The target is a bacterial DUF488 domain-containing protein, and the sequence shown may be a single domain of it.

Target sequence: MLYTASFYHPDHWVGTAYRISRAHPRGQRTNWETQPFLYPSRQLLTEYRDGDVDFAGLTERYREELRTNYNWEADFQDWLNSLKPDEDYTLLCFEPEGEPCHRRVAAAWLLETLPELKLGQMR

Starting nanobody: QVQLVESGGGVVQPGRSLRLSCAASGFTISTYNMGWYRQAPGKQRELVAKIWDNGIDINYADSVKGRFTISRDNSKNTMYLQMNSLKPEDTAVYYCAASSGIALSSRDGYWGQGTQVTVSS

Residues are numbered sequentially along each chain, not by an antibody scheme. The site on the target comprises Pro36, Phe37, Arg42, Thr68, Asn69, Trp72 and Asp75 in helices, Arg19 in a strand, and Arg22, Thr34, Tyr39 and Glu73 in loops.

In the starting binder, CDR2 supplies the salt bridges: Lys50 to target Glu73 and Asp75, Asp53 to target Arg22 and Arg42, and Asp57 to target Arg19. CDR3 lies against target Phe37, Asn69, Trp72 and Glu73. All structures and binding effects described here are computed, and none has been measured.

## R107P

The R107P mutant is predicted to grip the target more tightly than the starting design. Binder Arg107, in CDR3, only grazes target Trp72, whereas proline rests against it. Binder Ile102 also gains a contact with target Tyr39. Proline's nonpolar ring suits an aromatic neighbour, and its restricted backbone may steady the loop. The replacement is carried forward.

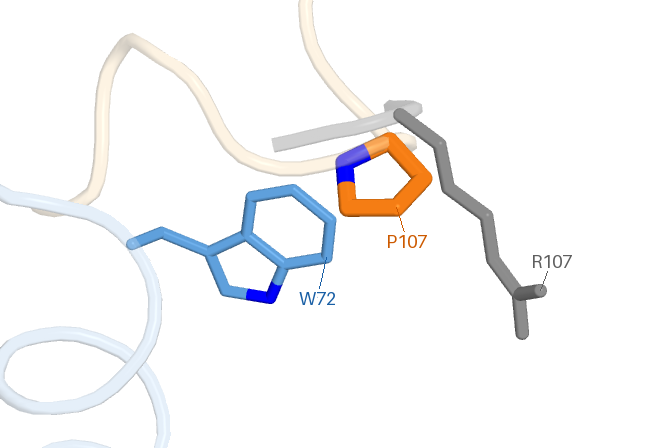
R107P beside target Trp72, with the old side chain in gray, the new one in orange and the target in blue. The close-ups each come from a single predicted structure, whose polar contacts are dashed; only those that persist from model to model count as bonds in the text.

## I102N

The I102N mutant shows far better predicted binding and becomes the best design so far. In CDR3, Ile102 lies against target Phe37, Tyr39 and Asn69. Asparagine keeps the Phe37 contact and hydrogen-bonds to the backbone of target Pro36 and Tyr39. The gain probably comes from satisfying main-chain polar groups among the aromatic rings, which a hydrocarbon side chain cannot do.

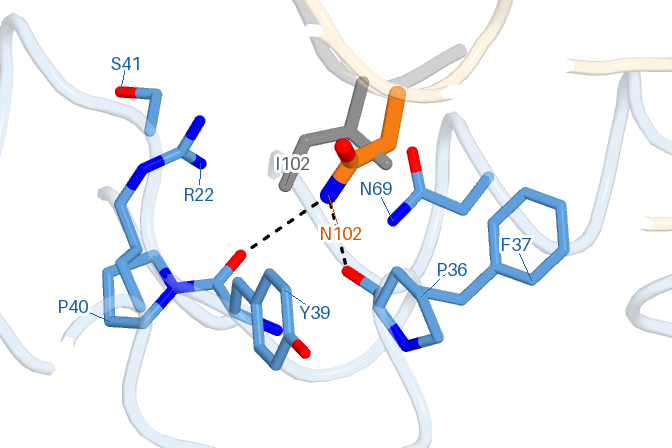
I102N with target residues including Pro36, Phe37, Tyr39 and Asn69.

## D53E

Relative to the best design so far, D53E does essentially nothing to computed binding. At this CDR2 position, glutamate forms the same salt bridges as aspartate, to target Arg22 and Arg42. The long, flexible arginines seem to accommodate the extra methylene without offering anything for it. Asp53 stays.

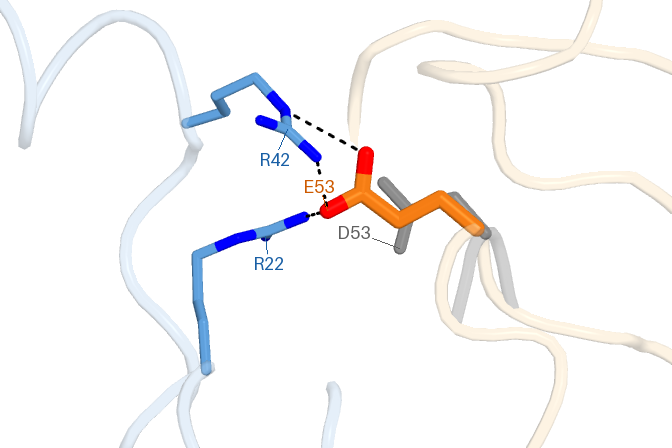
D53E with target Arg22 and Arg42.

## K50Y+S105R

Following K50Y+S105R, the target is expected to be bound far less well than by the best design so far. Beforehand, Lys50 in CDR2 pairs with target Glu73 and Asp75, and the backbone of Ser105 in CDR3 hydrogen-bonds to that same glutamate. The mutant cannot be placed reliably on the target, so its contacts are unknown. Losing a positive charge beside acidic residues is a plausible cause, but this pair alone cannot assign the blame. Neither replacement is kept.

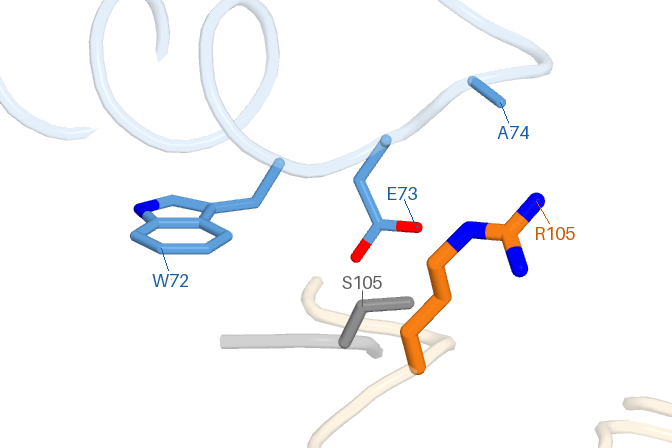
The S105R replacement with target Trp72, Glu73 and Ala74.

## I29F+D53Y

The binder receives I29F+D53Y, and the predicted outcome is an improvement. Position 29, in CDR1, has no lasting contact with the target as either residue. At position 53, tyrosine gives up aspartate's salt bridges to target Arg22 and Arg42. Instead it lies against target Arg22 and Tyr39 and hydrogen-bonds to the Arg22 backbone.

An aromatic ring can pack well against both arginine and tyrosine, which may outweigh the lost charge pairing. An indirect effect of Phe29 on loop shape is also possible, so the credit belongs to the pair. Both are carried forward.

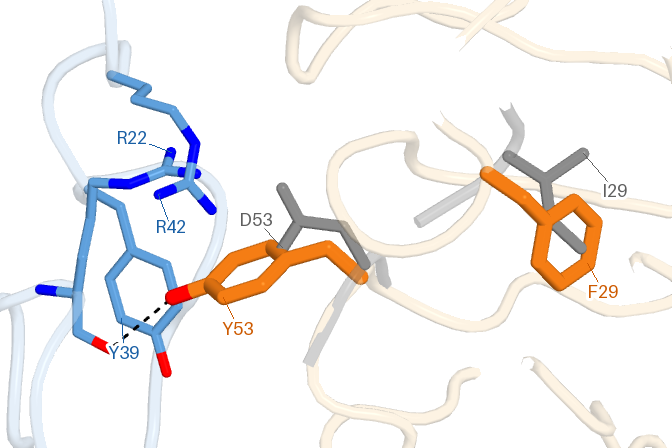
I29F+D53Y with target Arg22, Tyr39 and Arg42.

## N102W

With N102W, the modelled grip on the target loosens sharply. Like asparagine, tryptophan hydrogen-bonds to the backbone of target Pro36 and Tyr39 and touches Phe37, and it adds packing against target Arg22, Tyr39 and Asn69. However, binder Tyr53 loses its bond to the Arg22 backbone and its contact with Tyr39. The bulky indole appears to compete with Tyr53 for the same surface, so a residue can touch more of the target while the design gets worse. Asn102 is retained.

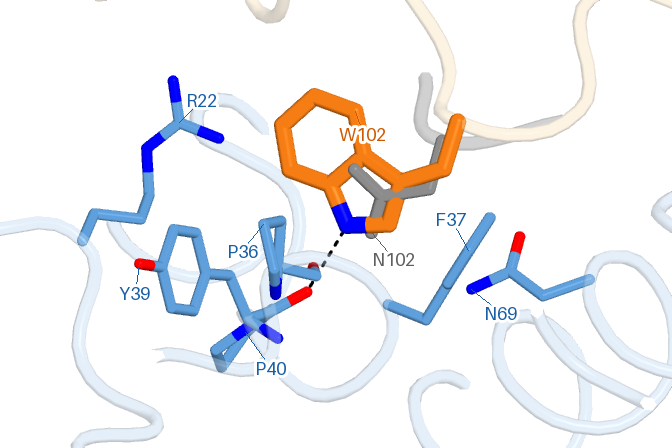
N102W with target residues including Arg22, Pro36, Phe37, Tyr39 and Asn69.

## K50V+A103W

The K50V+A103W mutant shows far poorer predicted binding and is dropped. In the best design so far, Lys50 touches target Phe37 and forms salt bridges with Glu73 and Asp75, while Ala103 in CDR3 sits against target Thr68 and Glu73. No trustworthy bound structure emerges for the mutant. Valine lacks lysine's charge and reach, and tryptophan may be too large for alanine's place, so either or both could be responsible.

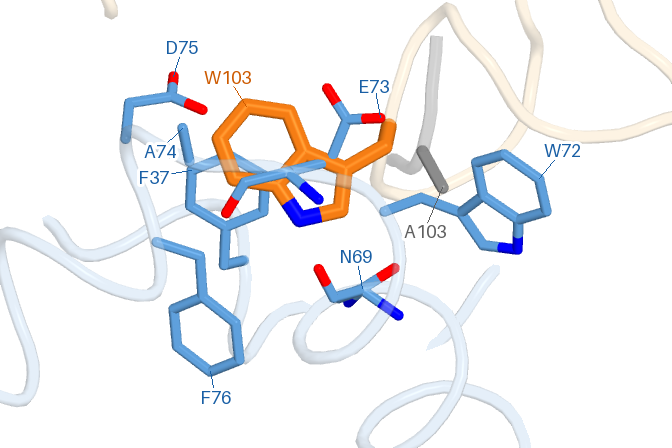
A103W laid onto the earlier design's pose, with target residues including Phe37, Asn69, Trp72 and Glu73.

## A103Q

Relative to the best design so far, A103Q reduces computed binding. Glutamine keeps alanine's contact with target Thr68, trades Glu73 for Trp72, and hydrogen-bonds to target Asn69. Binder Asn102 now touches Asn69 too, but loses its bond to the backbone of target Tyr39. Tyr37 in the binder's framework also loses a hydrogen bond to target Glu73. The longer side chain seems to unsettle its neighbours by more than its own contacts repay, and Ala103 stays.

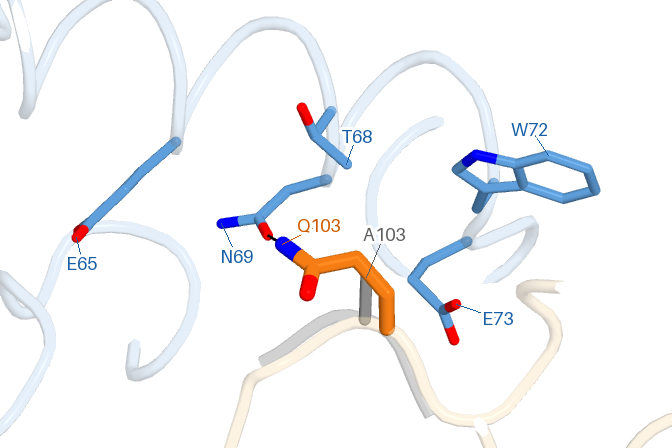
A103Q with target Glu65, Thr68, Asn69, Trp72 and Glu73.

## N54G

Following N54G, the target is predicted to be bound less well than by the best design so far. Asn54, in CDR2, only brushes target Arg19 and Tyr39, and glycine makes no persistent contact.

The larger change is next door, at binder Tyr53. It loses its contact with target Tyr39 and its bond to the Arg22 backbone, instead bonding to Arg22 through its own backbone and leaning on target Arg42. Glycine's flexibility may let the loop slip into a less useful shape. Asn54 is kept.

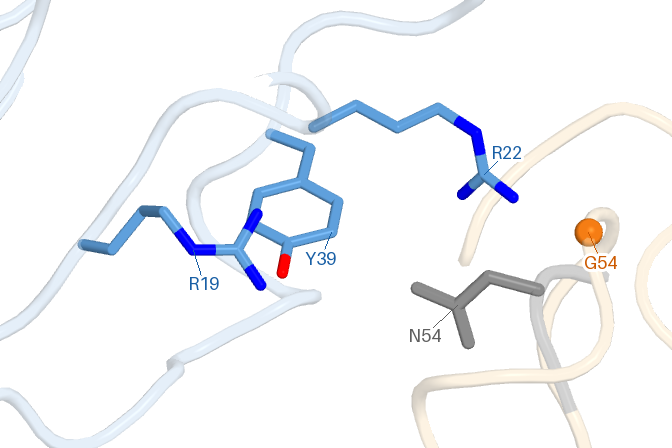
N54G with target Arg19, Arg22 and Tyr39.

## T31D

The replacement T31D is made in CDR1, and the modelled outcome is essentially no change. Threonine rests against target Arg42, and aspartate keeps that contact while adding a salt bridge. The attraction may be offset by the cost of stripping water from the charged groups. Thr31 remains.

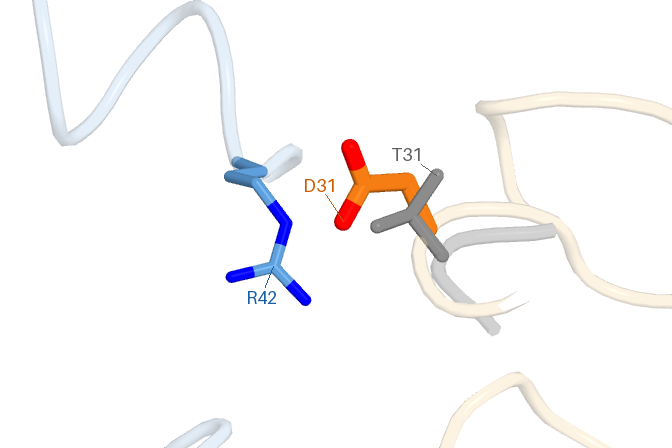
T31D with target Arg42.

## T31W

The predicted grip of the T31W mutant neither tightens nor loosens appreciably. Tryptophan lies against target Arg42, as threonine does, and finds no further partner. Since small polar, acidic and large aromatic side chains fare alike, position 31 looks like a tolerant edge of the interface. The replacement is not adopted.

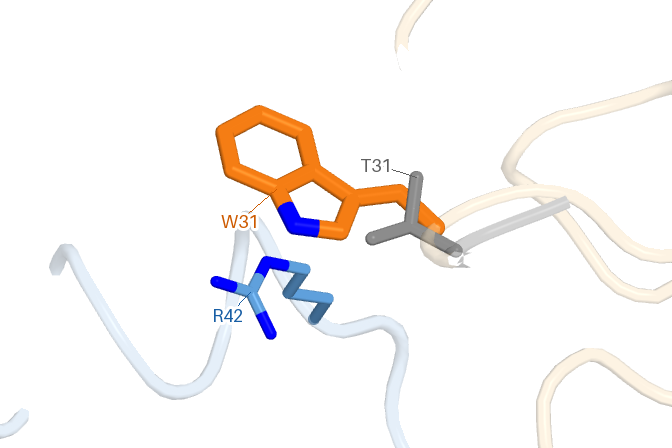
T31W with target Arg42.

## Y53N

The Y53N mutant shows poorer computed binding. Asparagine hydrogen-bonds to target Arg22, but lacks tyrosine's bond to that residue's backbone and its packing against Arg22 and Tyr39. Binder Thr31 also loses touch with target Arg42. Because Phe29 is present in both designs, this comparison shows that the residue at 53 matters in itself, probably through the reach and flat surface of the ring. Tyr53 stays.

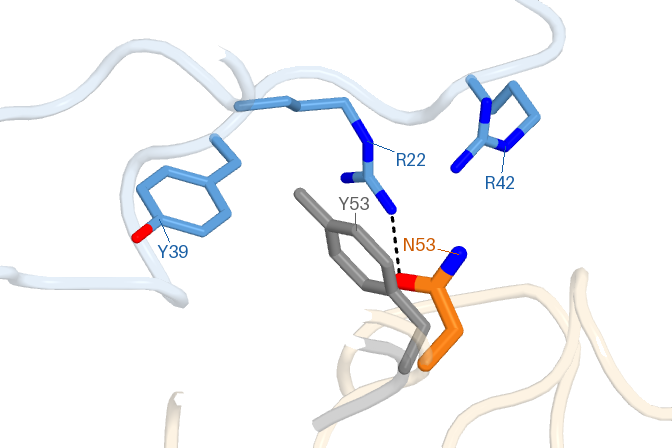
Y53N with target Arg22, Tyr39 and Arg42.

## A103T+L104R

After A103T+L104R, the target is expected to be held far more weakly than by the best design so far. These adjacent CDR3 residues both meet target Glu73: Ala103 sits against it and Thr68, and Leu104 bonds to it through the binder's backbone. The mutant's placement is too uncertain to yield contacts. A branched threonine may crowd the loop, or arginine may disturb its seating, but the effects cannot be separated. Both replacements are discarded.

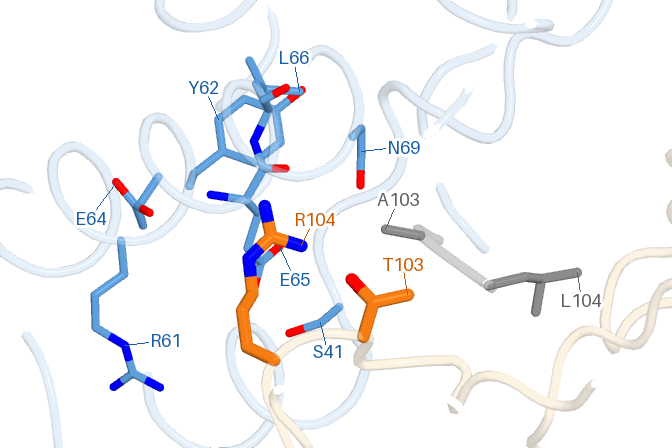
A103T+L104R laid onto the earlier design's pose, with target residues including Tyr62, Glu65, Leu66 and Asn69.

## K50A

Relative to the best design so far, K50A greatly reduces predicted binding, and no dependable complex is obtained. A methyl group cannot reproduce lysine's salt bridges to target Glu73 and Asp75, and is unlikely to match its packing against Phe37. This single replacement suggests that Lys50 anchors the interface. Its loss could be enough to explain the declines of K50Y+S105R and K50V+A103W. Lys50 is retained.

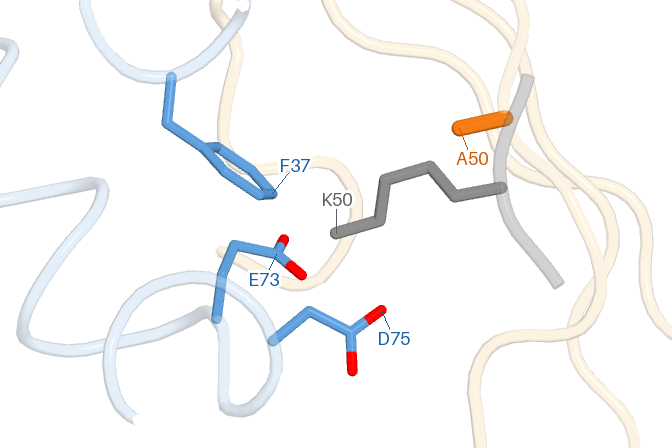
K50A with target Phe37, Glu73 and Asp75.

## S105R

The binder receives S105R alone, and the predicted outcome is about the same binding. Ser105 hydrogen-bonds to target Glu73 and to the backbone of target Trp72. Arginine exchanges those bonds for packing against the same residues, while the bond from the binder's backbone to Glu73 survives. The trade appears even, which points to K50Y as the main liability in K50Y+S105R. Ser105 stays.

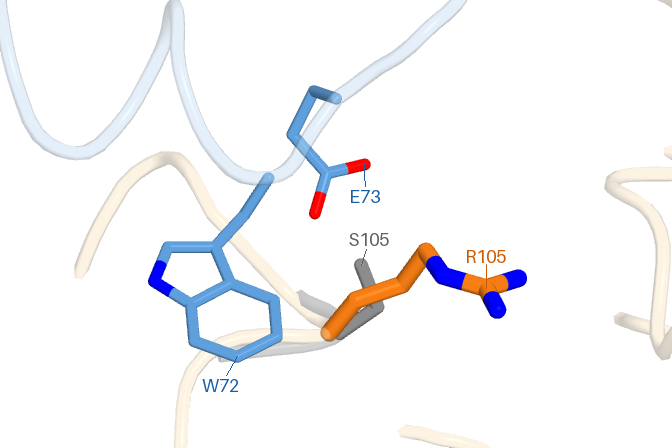
S105R with target Trp72 and Glu73.

## The final design and what the target favors

The best design overall carries I29F+D53Y+I102N+R107P. It is predicted to bind far better than the starting nanobody, and its interface is modelled with confidence.

Final sequence: QVQLVESGGGVVQPGRSLRLSCAASGFTFSTYNMGWYRQAPGKQRELVAKIWYNGIDINYADSVKGRFTISRDNSKNTMYLQMNSLKPEDTAVYYCAASSGNALSSPDGYWGQGTQVTVSS

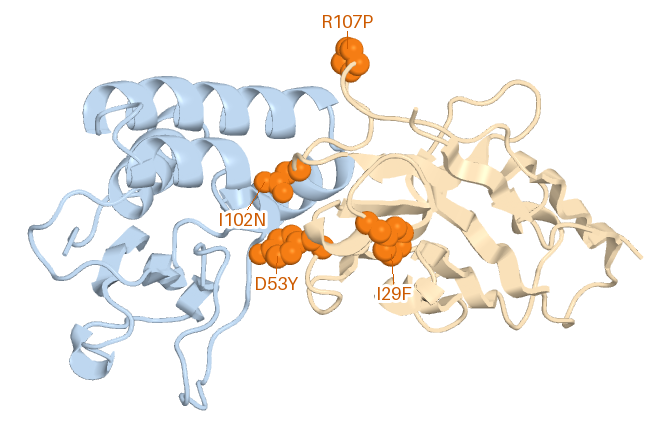
The whole final complex, with the target in pale blue, the binder in pale orange and the side chains that differ from the start as orange spheres.

In CDR2, the predictions favor lysine at binder position 50, facing target Glu73 and Asp75, and tyrosine at 53, against target Arg22 and Tyr39. Asparagine is preferred to glycine at 54. Binder Trp52 covers target Pro36 and Phe37, Asp57 bonds to target Thr34 and Tyr39, and Tyr37, Leu47 and Asn59 meet the target's acidic pair, although none of these binder residues is varied here.

In CDR3, they favor a compact polar asparagine at 102 that reaches the backbone of target Pro36 and Tyr39, a small alanine at 103, and proline at 107 against target Trp72. The binder's backbone at 104 and 105 holds target Glu73. Position 105 tolerates arginine, and position 31 in CDR1 accepts aspartate or tryptophan, all without clear gain. The separate value of Phe29 is unknown.

The predictions argue against removing Lys50, putting a bulky or purely nonpolar side chain at 102, enlarging 103, or adding flexibility beside Tyr53. They favor a binder that keeps its lysine on the acidic patch and fits the neighbouring aromatic surface closely, without one side chain displacing another's contacts.